A tyrosine on a helix: what RepC asks of a small binder

Start with a tyrosine. It sits on a helix of the target, the replication initiation protein RepC from Rhizobium, with a broad aromatic face and a hydroxyl group that can hydrogen-bond. The chain studied here may be only one domain of RepC, a protein that starts the copying of certain plasmids.

The target chain reads: SLNAGDLGTACPDAMEFIGDVRSDRDLIMGVSRMRGAFGVSASGWEEATREIGALCASATLVYVVQMQTRPAPGSDPIKNAGGYFRAMVRLIKAGQVDLPREIFKMKTVHL

The binder is a 67-residue minibinder, and the starting design reads: MTAEEQRREIVRTLHELLELGVDEEQDAIVLLHRELISDPDADARLSEFRRRAEEIRERIVERLRRA

The two are predicted to dock like this:
Amino acid sequence: SLNAGDLGTACPDAMEFIGDVRSDRDLIMGVSRMRGAFGVSASGWEEATREIGALCASATLVYVVQMQTRPAPGSDPIKNAGGYFRAMVRLIKAGQVDLPREIFKMKTVHL
Amino acid sequence: MTAEEQRREIVRTLHELLELGVDEEQDAIVLLHRELISDPDADARLSEFRRRAEEIRERIVERLRRA
Repeated sequence: SLNAGDLGTACPDAMEFIGDVRSDRDLIMGVSRMRGAFGVSASGWEEATREIGALCASATLVYVVQMQTRPAPGSDPIKNAGGYFRAMVRLIKAGQVDLPREIFKMKTVHL
Repeated sequence: MTAEEQRREIVRTLHELLELGVDEEQDAIVLLHRELISDPDADARLSEFRRRAEEIRERIVERLRRA
């Protein structure tokens, strides 16, 4: 499952932008506050929250921001983070992306 | 061309295609990107990933031609 602790390990650079997060509620509030800085409109955020829930939407944006900030080895940074986020939300809703599994994999890259 | 150079080229292509903002193809682009960067065996499949990225490009070109 998703939680703020796992995100701190998997997405350390993104979590620094969010600030001090000690709970899932802190995560949701922090990401909601920062979403505009990462190209996610208020309506896009509301839709994401409605479609996959606030915690999952928050984790998704944190993950996208991490990839934008420190892309995978041999990759270029994401230029259209908002578009990537919206597609990720749809893929997660459709069951085509397993976000908890992707976060788990990212944790092992940073260890 | 090394595997790293091939991967970087494919990723660059996917980001360029995503930037075009063709809604009908966004999900396919992101899914392919997720498969490419998350699959530990991705380097063995780079020819397949390149072909799939080019197929997406072709669909985008065709959609833009019809608009």

That tyrosine is the target's Y84. Around it lie the target's A87, M88 and L91, with R90 close by, a loop running from A72 to N80, and a second patch made by Y63, V97 and E102. In the starting design, binder helix 1 runs along the loop, while helix 2 covers Y84 and its neighbors. Every structure and every binding outcome described here comes from computation; none has been measured.

The first variant is V30→W, in the middle of binder helix 2. The binder's V30 nestles among the target's Y84, A87, M88 and L91. The effect of V30→W on binding, judged against the running best, is predicted to be a large reduction. The model finds no dependable placement for the variant, so there are no new contacts to read. The likely reason is size: tryptophan is far bulkier than valine, and this spot seems to have little room. The starting design stays the running best.

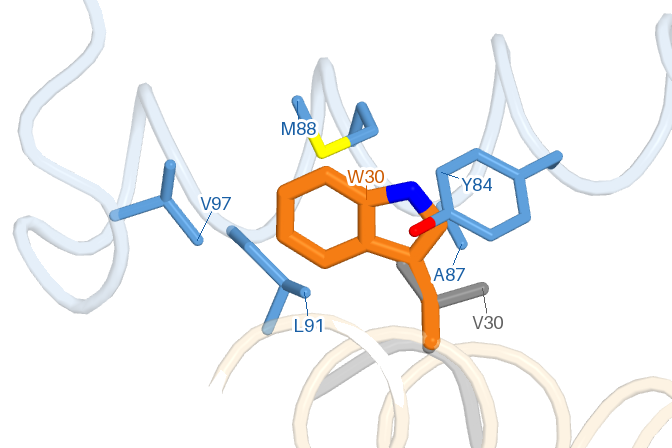
V30→W laid onto the earlier design's pose, near the target's Y84, A87, M88, L91 and V97, with the old side chain gray, the new one orange and the target's residues blue. In every panel, a dashed line is a polar contact in that particular model; the text counts only contacts that most of the models share.

Next comes E4→Y + V30→I. The binder's E4, on helix 1, only grazes the target's G74; V30 is in the same nonpolar pocket as before. In terms of binding the target, this pair presumably makes the binder far inferior to the running best. Again the variant has no reliable pose. Isoleucine is only slightly larger than valine, so a tight fit at 30 is a fair inference, but the tyrosine at 4 could share the blame. Neither substitution is kept.

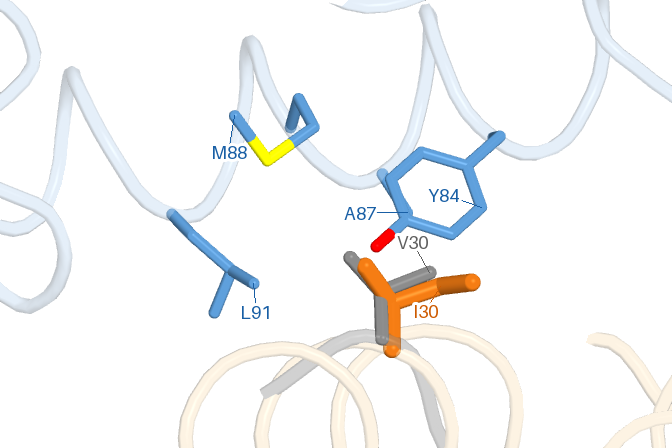
V30→I beside the target's Y84, A87, M88 and L91.

Now L18→F + D39→E. The binder's L18, on helix 1, lies against the target's N80 and Y84, and its backbone hydrogen-bonds to N80. D39, in a binder loop, touches nothing on the target. What this pair is predicted to do to binding is strengthen it, and both substitutions carry forward. Neither new side chain has a lasting contact of its own. Instead the binder shifts: D23 gains a salt bridge with the target's R90, and H33 hydrogen-bonds to the backbone of D76, while R8, V11 and H15 let go of the loop. The new charge pairing at R90 may be part of the gain.

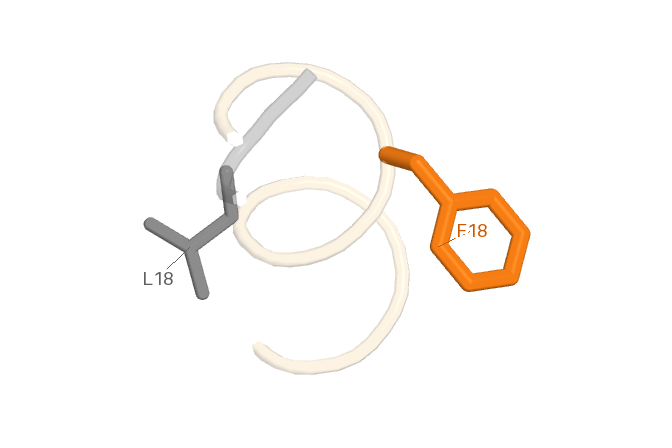
L18→F, with the old binder laid onto the new pose; no target residue is close enough to be drawn.

On this new running best, the variant is D23→I + R34→S, both on binder helix 2. D23 holds its salt bridge with the target's R90. R34 hydrogen-bonds to Y63, rests on M67 and pairs with E102, though K105, also positive, is near. The effect of D23→I + R34→S on binding, judged against the running best, is predicted to be a large reduction. No pose can be trusted. Isoleucine cannot answer the charge on R90, which probably costs something; the share due to serine is unknown. The running best is unchanged.

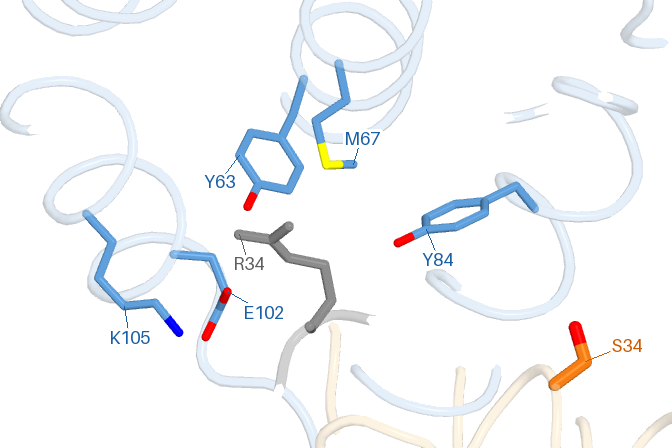
R34→S laid onto the earlier design's pose, near the target's Y63, M67, Y84, E102 and K105.

Then R7→A + H15→F, both on binder helix 1. In the shifted pose neither old residue touches the target. In terms of binding the target, this pair presumably makes the binder superior to the running best, and both substitutions are kept. The new alanine and phenylalanine have no lasting contact either, so the contacts do not explain the gain.

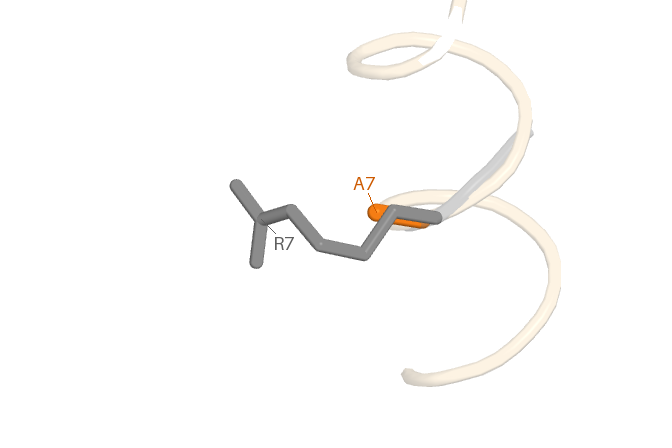
R7→A, with the old binder laid onto the new pose; no target residue is close enough to be drawn.

The next variant is E16→D + G21→A. The binder's E16 is on helix 1 and G21 in the loop that follows; both are clear of the target. What this pair is predicted to do to binding is weaken it, and it is set aside. The new residues are clear of the target too, so the contacts are silent. Glycine allows backbone shapes that alanine resists, which may matter in that loop.

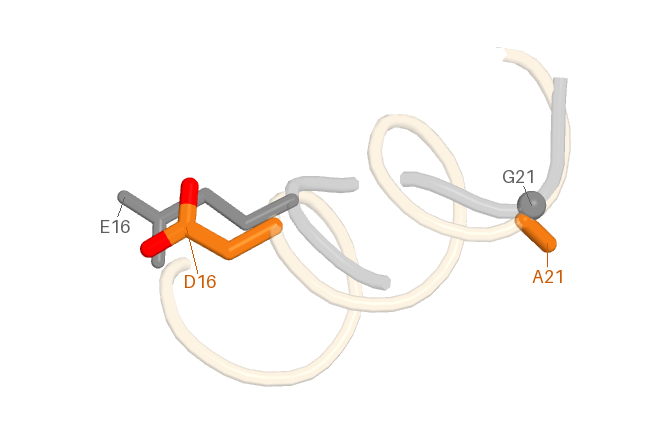
E16→D + G21→A; no target residue is close enough to be drawn.

Here is E16→D alone, on the same running best, again at a residue with no target contact. The effect of E16→D on binding, judged against the running best, is predicted to be neutral. Aspartate keeps the negative charge and still touches nothing. This points to G21→A, or to the pairing, as the source of the previous loss. The running best keeps E16.

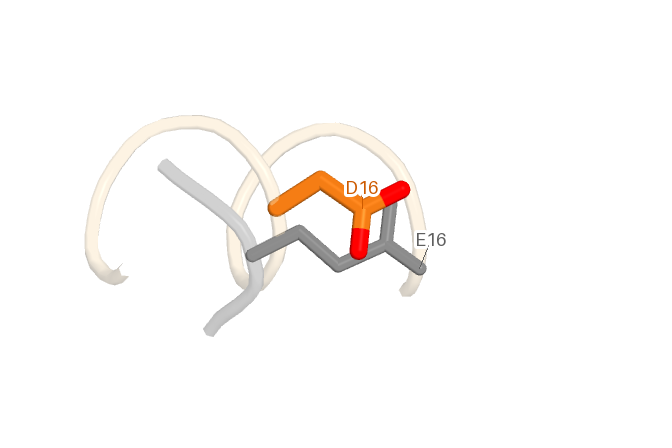
E16→D; no target residue is close enough to be drawn.

Back to helix 2, with Q26→D + R34→D. The binder's Q26 rests on the target's G83, and R34 still reaches Y63, M67 and E102. In terms of binding the target, this pair presumably makes the binder far inferior to the running best. No credible pose comes out. Aspartate at 34 would put a negative charge near the target's E102, a likely problem, though Q26→D is not separated from it. Both are dropped.

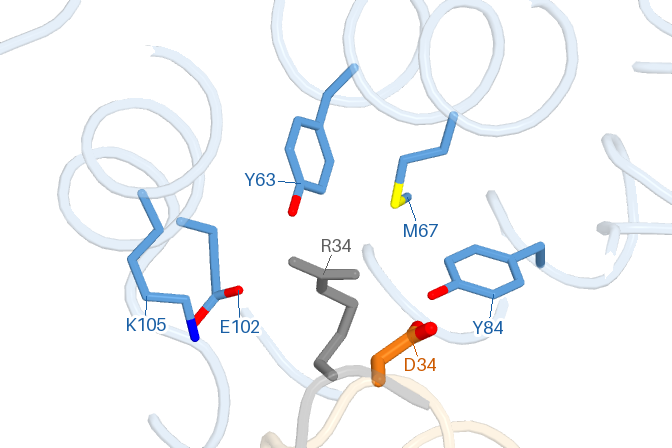
R34→D laid onto the earlier design's pose, near the target's Y63, M67, Y84, E102 and K105.

Position 34 again: R34→Y + R45→Q. The old R34 has the contacts just described, and the binder's R45, on helix 3, hydrogen-bonds to the target's Q96. What this pair is predicted to do to binding is strengthen it, so both carry forward. Y34 lies against V97 and E102 and hydrogen-bonds to the backbone of D98; Q45 touches nothing. The pose moves, bringing R12 to D76, F15 to Y84 and F18 to G83, while H33 loses D76 and I78. Tyrosine's aromatic ring probably suits V97, but the two substitutions are not separated.

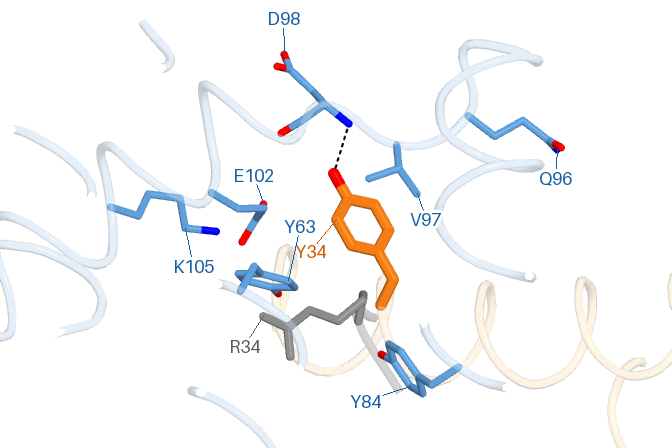
R34→Y near the target's Y63, Y84, Q96, V97, D98, E102 and K105.

Next, E19→A + H33→R. The binder's E19, on helix 1, hydrogen-bonds to the target's N80 and rests against it. H33, on helix 2, does the same with Y84. The effect of E19→A + H33→R on binding, judged against the running best, is predicted to be a large reduction. No pose is dependable. Alanine cannot make the side-chain hydrogen bond to N80, a plausible part of the loss; the arginine's part is unresolved. E19 and H33 remain.

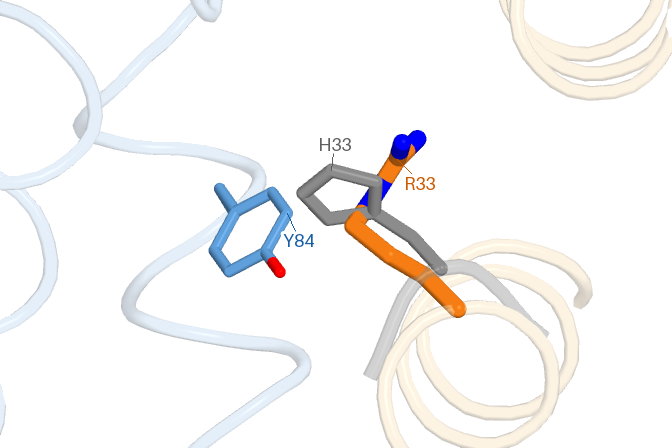
H33→R laid onto the earlier design's pose, near the target's Y84.

Now a single substitution, Y34→L. The binder's Y34 touches V97 and E102 and holds the backbone of D98. In terms of binding the target, Y34→L presumably makes the binder superior to the running best, and leucine is kept. L34 gives up the hydrogen bond but meets Y63 as well as V97 and E102. At the loop, A7 reaches G74, and R8 joins G74 backbone to backbone and settles on D76; F15 leaves Y84. A compact nonpolar side chain seems to suit Y63 and V97.

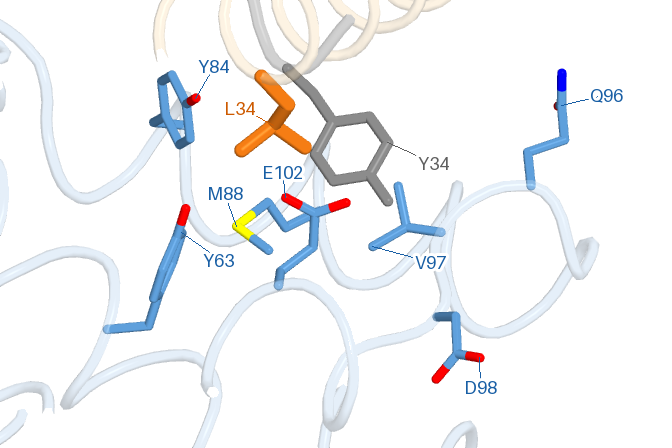
Y34→L near the target's Y63, Y84, M88, Q96, V97, D98 and E102.

The next variant is R8→P + L34→F. The binder's R8, on helix 1, has its backbone link to the target's G74 and a salt bridge with D76; L34 is as just described. What this pair is predicted to do to binding is weaken it greatly. The model settles on no pose. Proline lacks both arginine's charge and a backbone N–H, so it is a likely culprit, but phenylalanine at 34 is not cleared. Both are discarded.

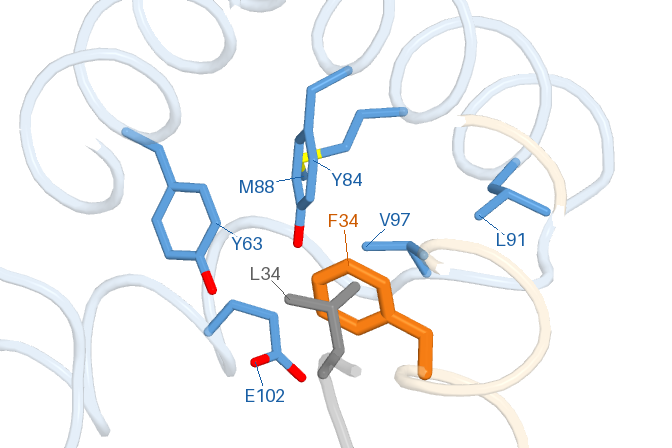
L34→F near the target's Y63, Y84, M88, L91, V97 and E102.

L34→H comes alone, replacing the leucine that touches the target's Y63, V97 and E102. The effect of L34→H on binding, judged against the running best, is predicted to be a large reduction. No pose is firm enough to give new contacts. Histidine is much more polar than leucine, which probably suits Y63 and V97 less well. Leucine stays.

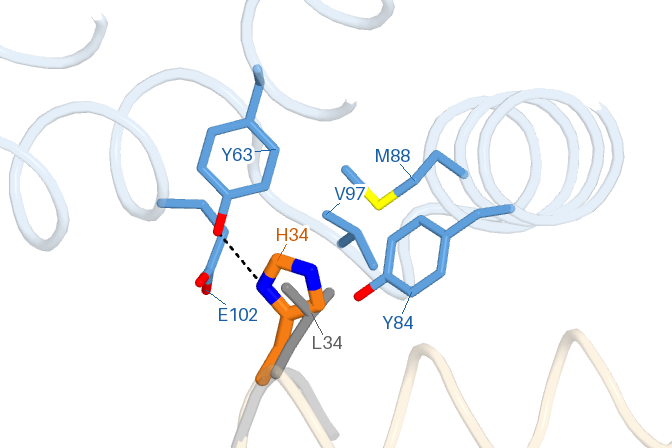
L34→H near the target's Y63, Y84, M88, V97 and E102.

Then D23→Q + L31→V, both on binder helix 2. D23 has its salt bridge with the target's R90, and L31 covers L91 and Q96. In terms of binding the target, this pair presumably makes the binder inferior to the running best. Q23 still lies against R90 but without the charge pairing, and V31 keeps L91 but loses Q96. At the loop, R8 loses its salt bridge with D76. Weaker charge pairing is a reasonable inference for the loss, with the smaller valine as a possible contributor. Neither is adopted.

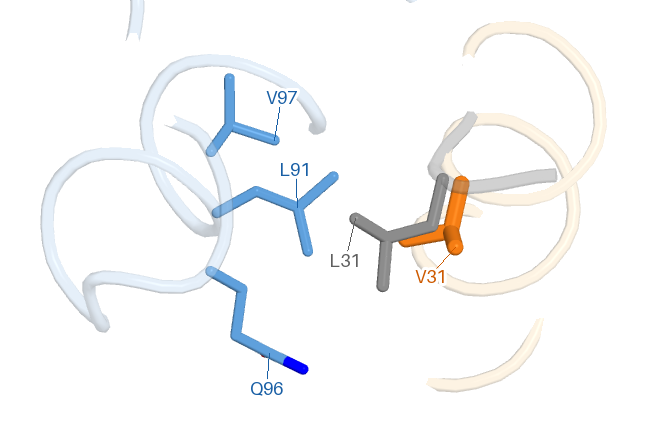
L31→V near the target's L91, Q96 and V97.

Next, D27→V + S38→D, also on helix 2. The binder's D27 forms a salt bridge with the target's R90 and touches L91; S38 rests on K105. What this pair is predicted to do to binding is weaken it greatly. No trustworthy pose is available. Valine cannot pair with R90's charge, which may explain part of it; what aspartate at 38 contributes is unclear. The running best holds.

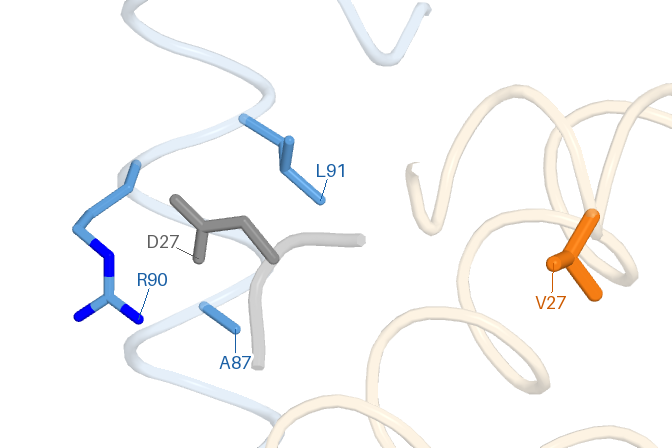
D27→V laid onto the earlier design's pose, near the target's A87, R90 and L91.

And E19→D + L34→R. The binder's E19 holds the target's N80, and L34 sits by Y63, V97 and E102. The effect of E19→D + L34→R on binding, judged against the running best, is predicted to be a large reduction. The variant has no reliable pose. Aspartate is shorter than glutamate and may not reach N80 as well, but arginine at 34 arrives with it, so the cause stays open. Both are rejected.

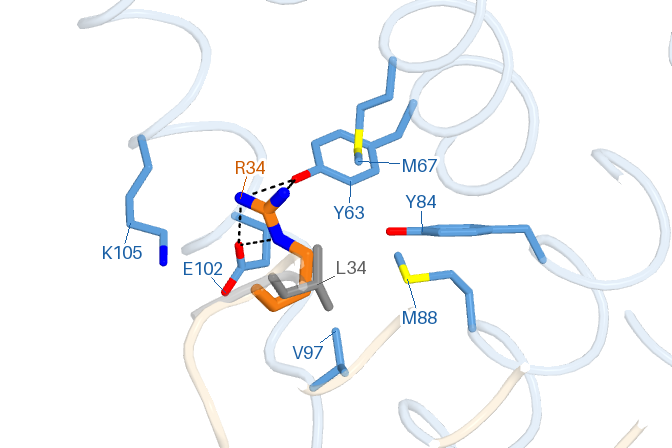
L34→R near the target's Y63, M67, Y84, M88, V97, E102 and K105.

So the overall best is the variant that brought in L34. It carries R7→A, H15→F, L18→F, R34→L, D39→E and R45→Q relative to the start, and its predicted binding is far better.

The final design reads: MTAEEQAREIVRTLFELFELGVDEEQDAIVLLHLELISEPDADAQLSEFRRRAEEIRERIVERLRRA

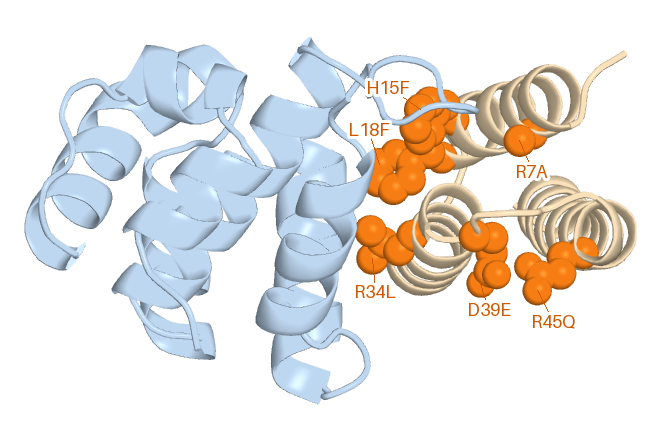
The whole final complex, target pale blue and binder pale orange, with the side chains that differ from the start as orange spheres.

What does this target want from a binder? The predictions favor a compact nonpolar center on helix 2. Keep valine at 30, against Y84, A87 and L91, and avoid tryptophan there; isoleucine is doubtful. At 34, leucine is favored beside Y63 and V97, ahead of tyrosine, and histidine is a poor choice. Serine, aspartate, phenylalanine and a return to arginine also appear only in losing variants, but always with a partner. Leucine at 31 is the safer choice over L91 and Q96.

Around that center, the predictions favor acids at 23 and 27 facing R90, glutamate at 19 for N80, histidine at 33 for Y84, and arginine at 8 for the loop at G74 and D76. Each of these was changed only in company, so hold them with some doubt. Be wary of alanine at 21, even though that loop never touches the target. And leave room for surprise: the changes at 7, 15, 18 and 39 came with predicted gains that their own contacts, when introduced, do not explain.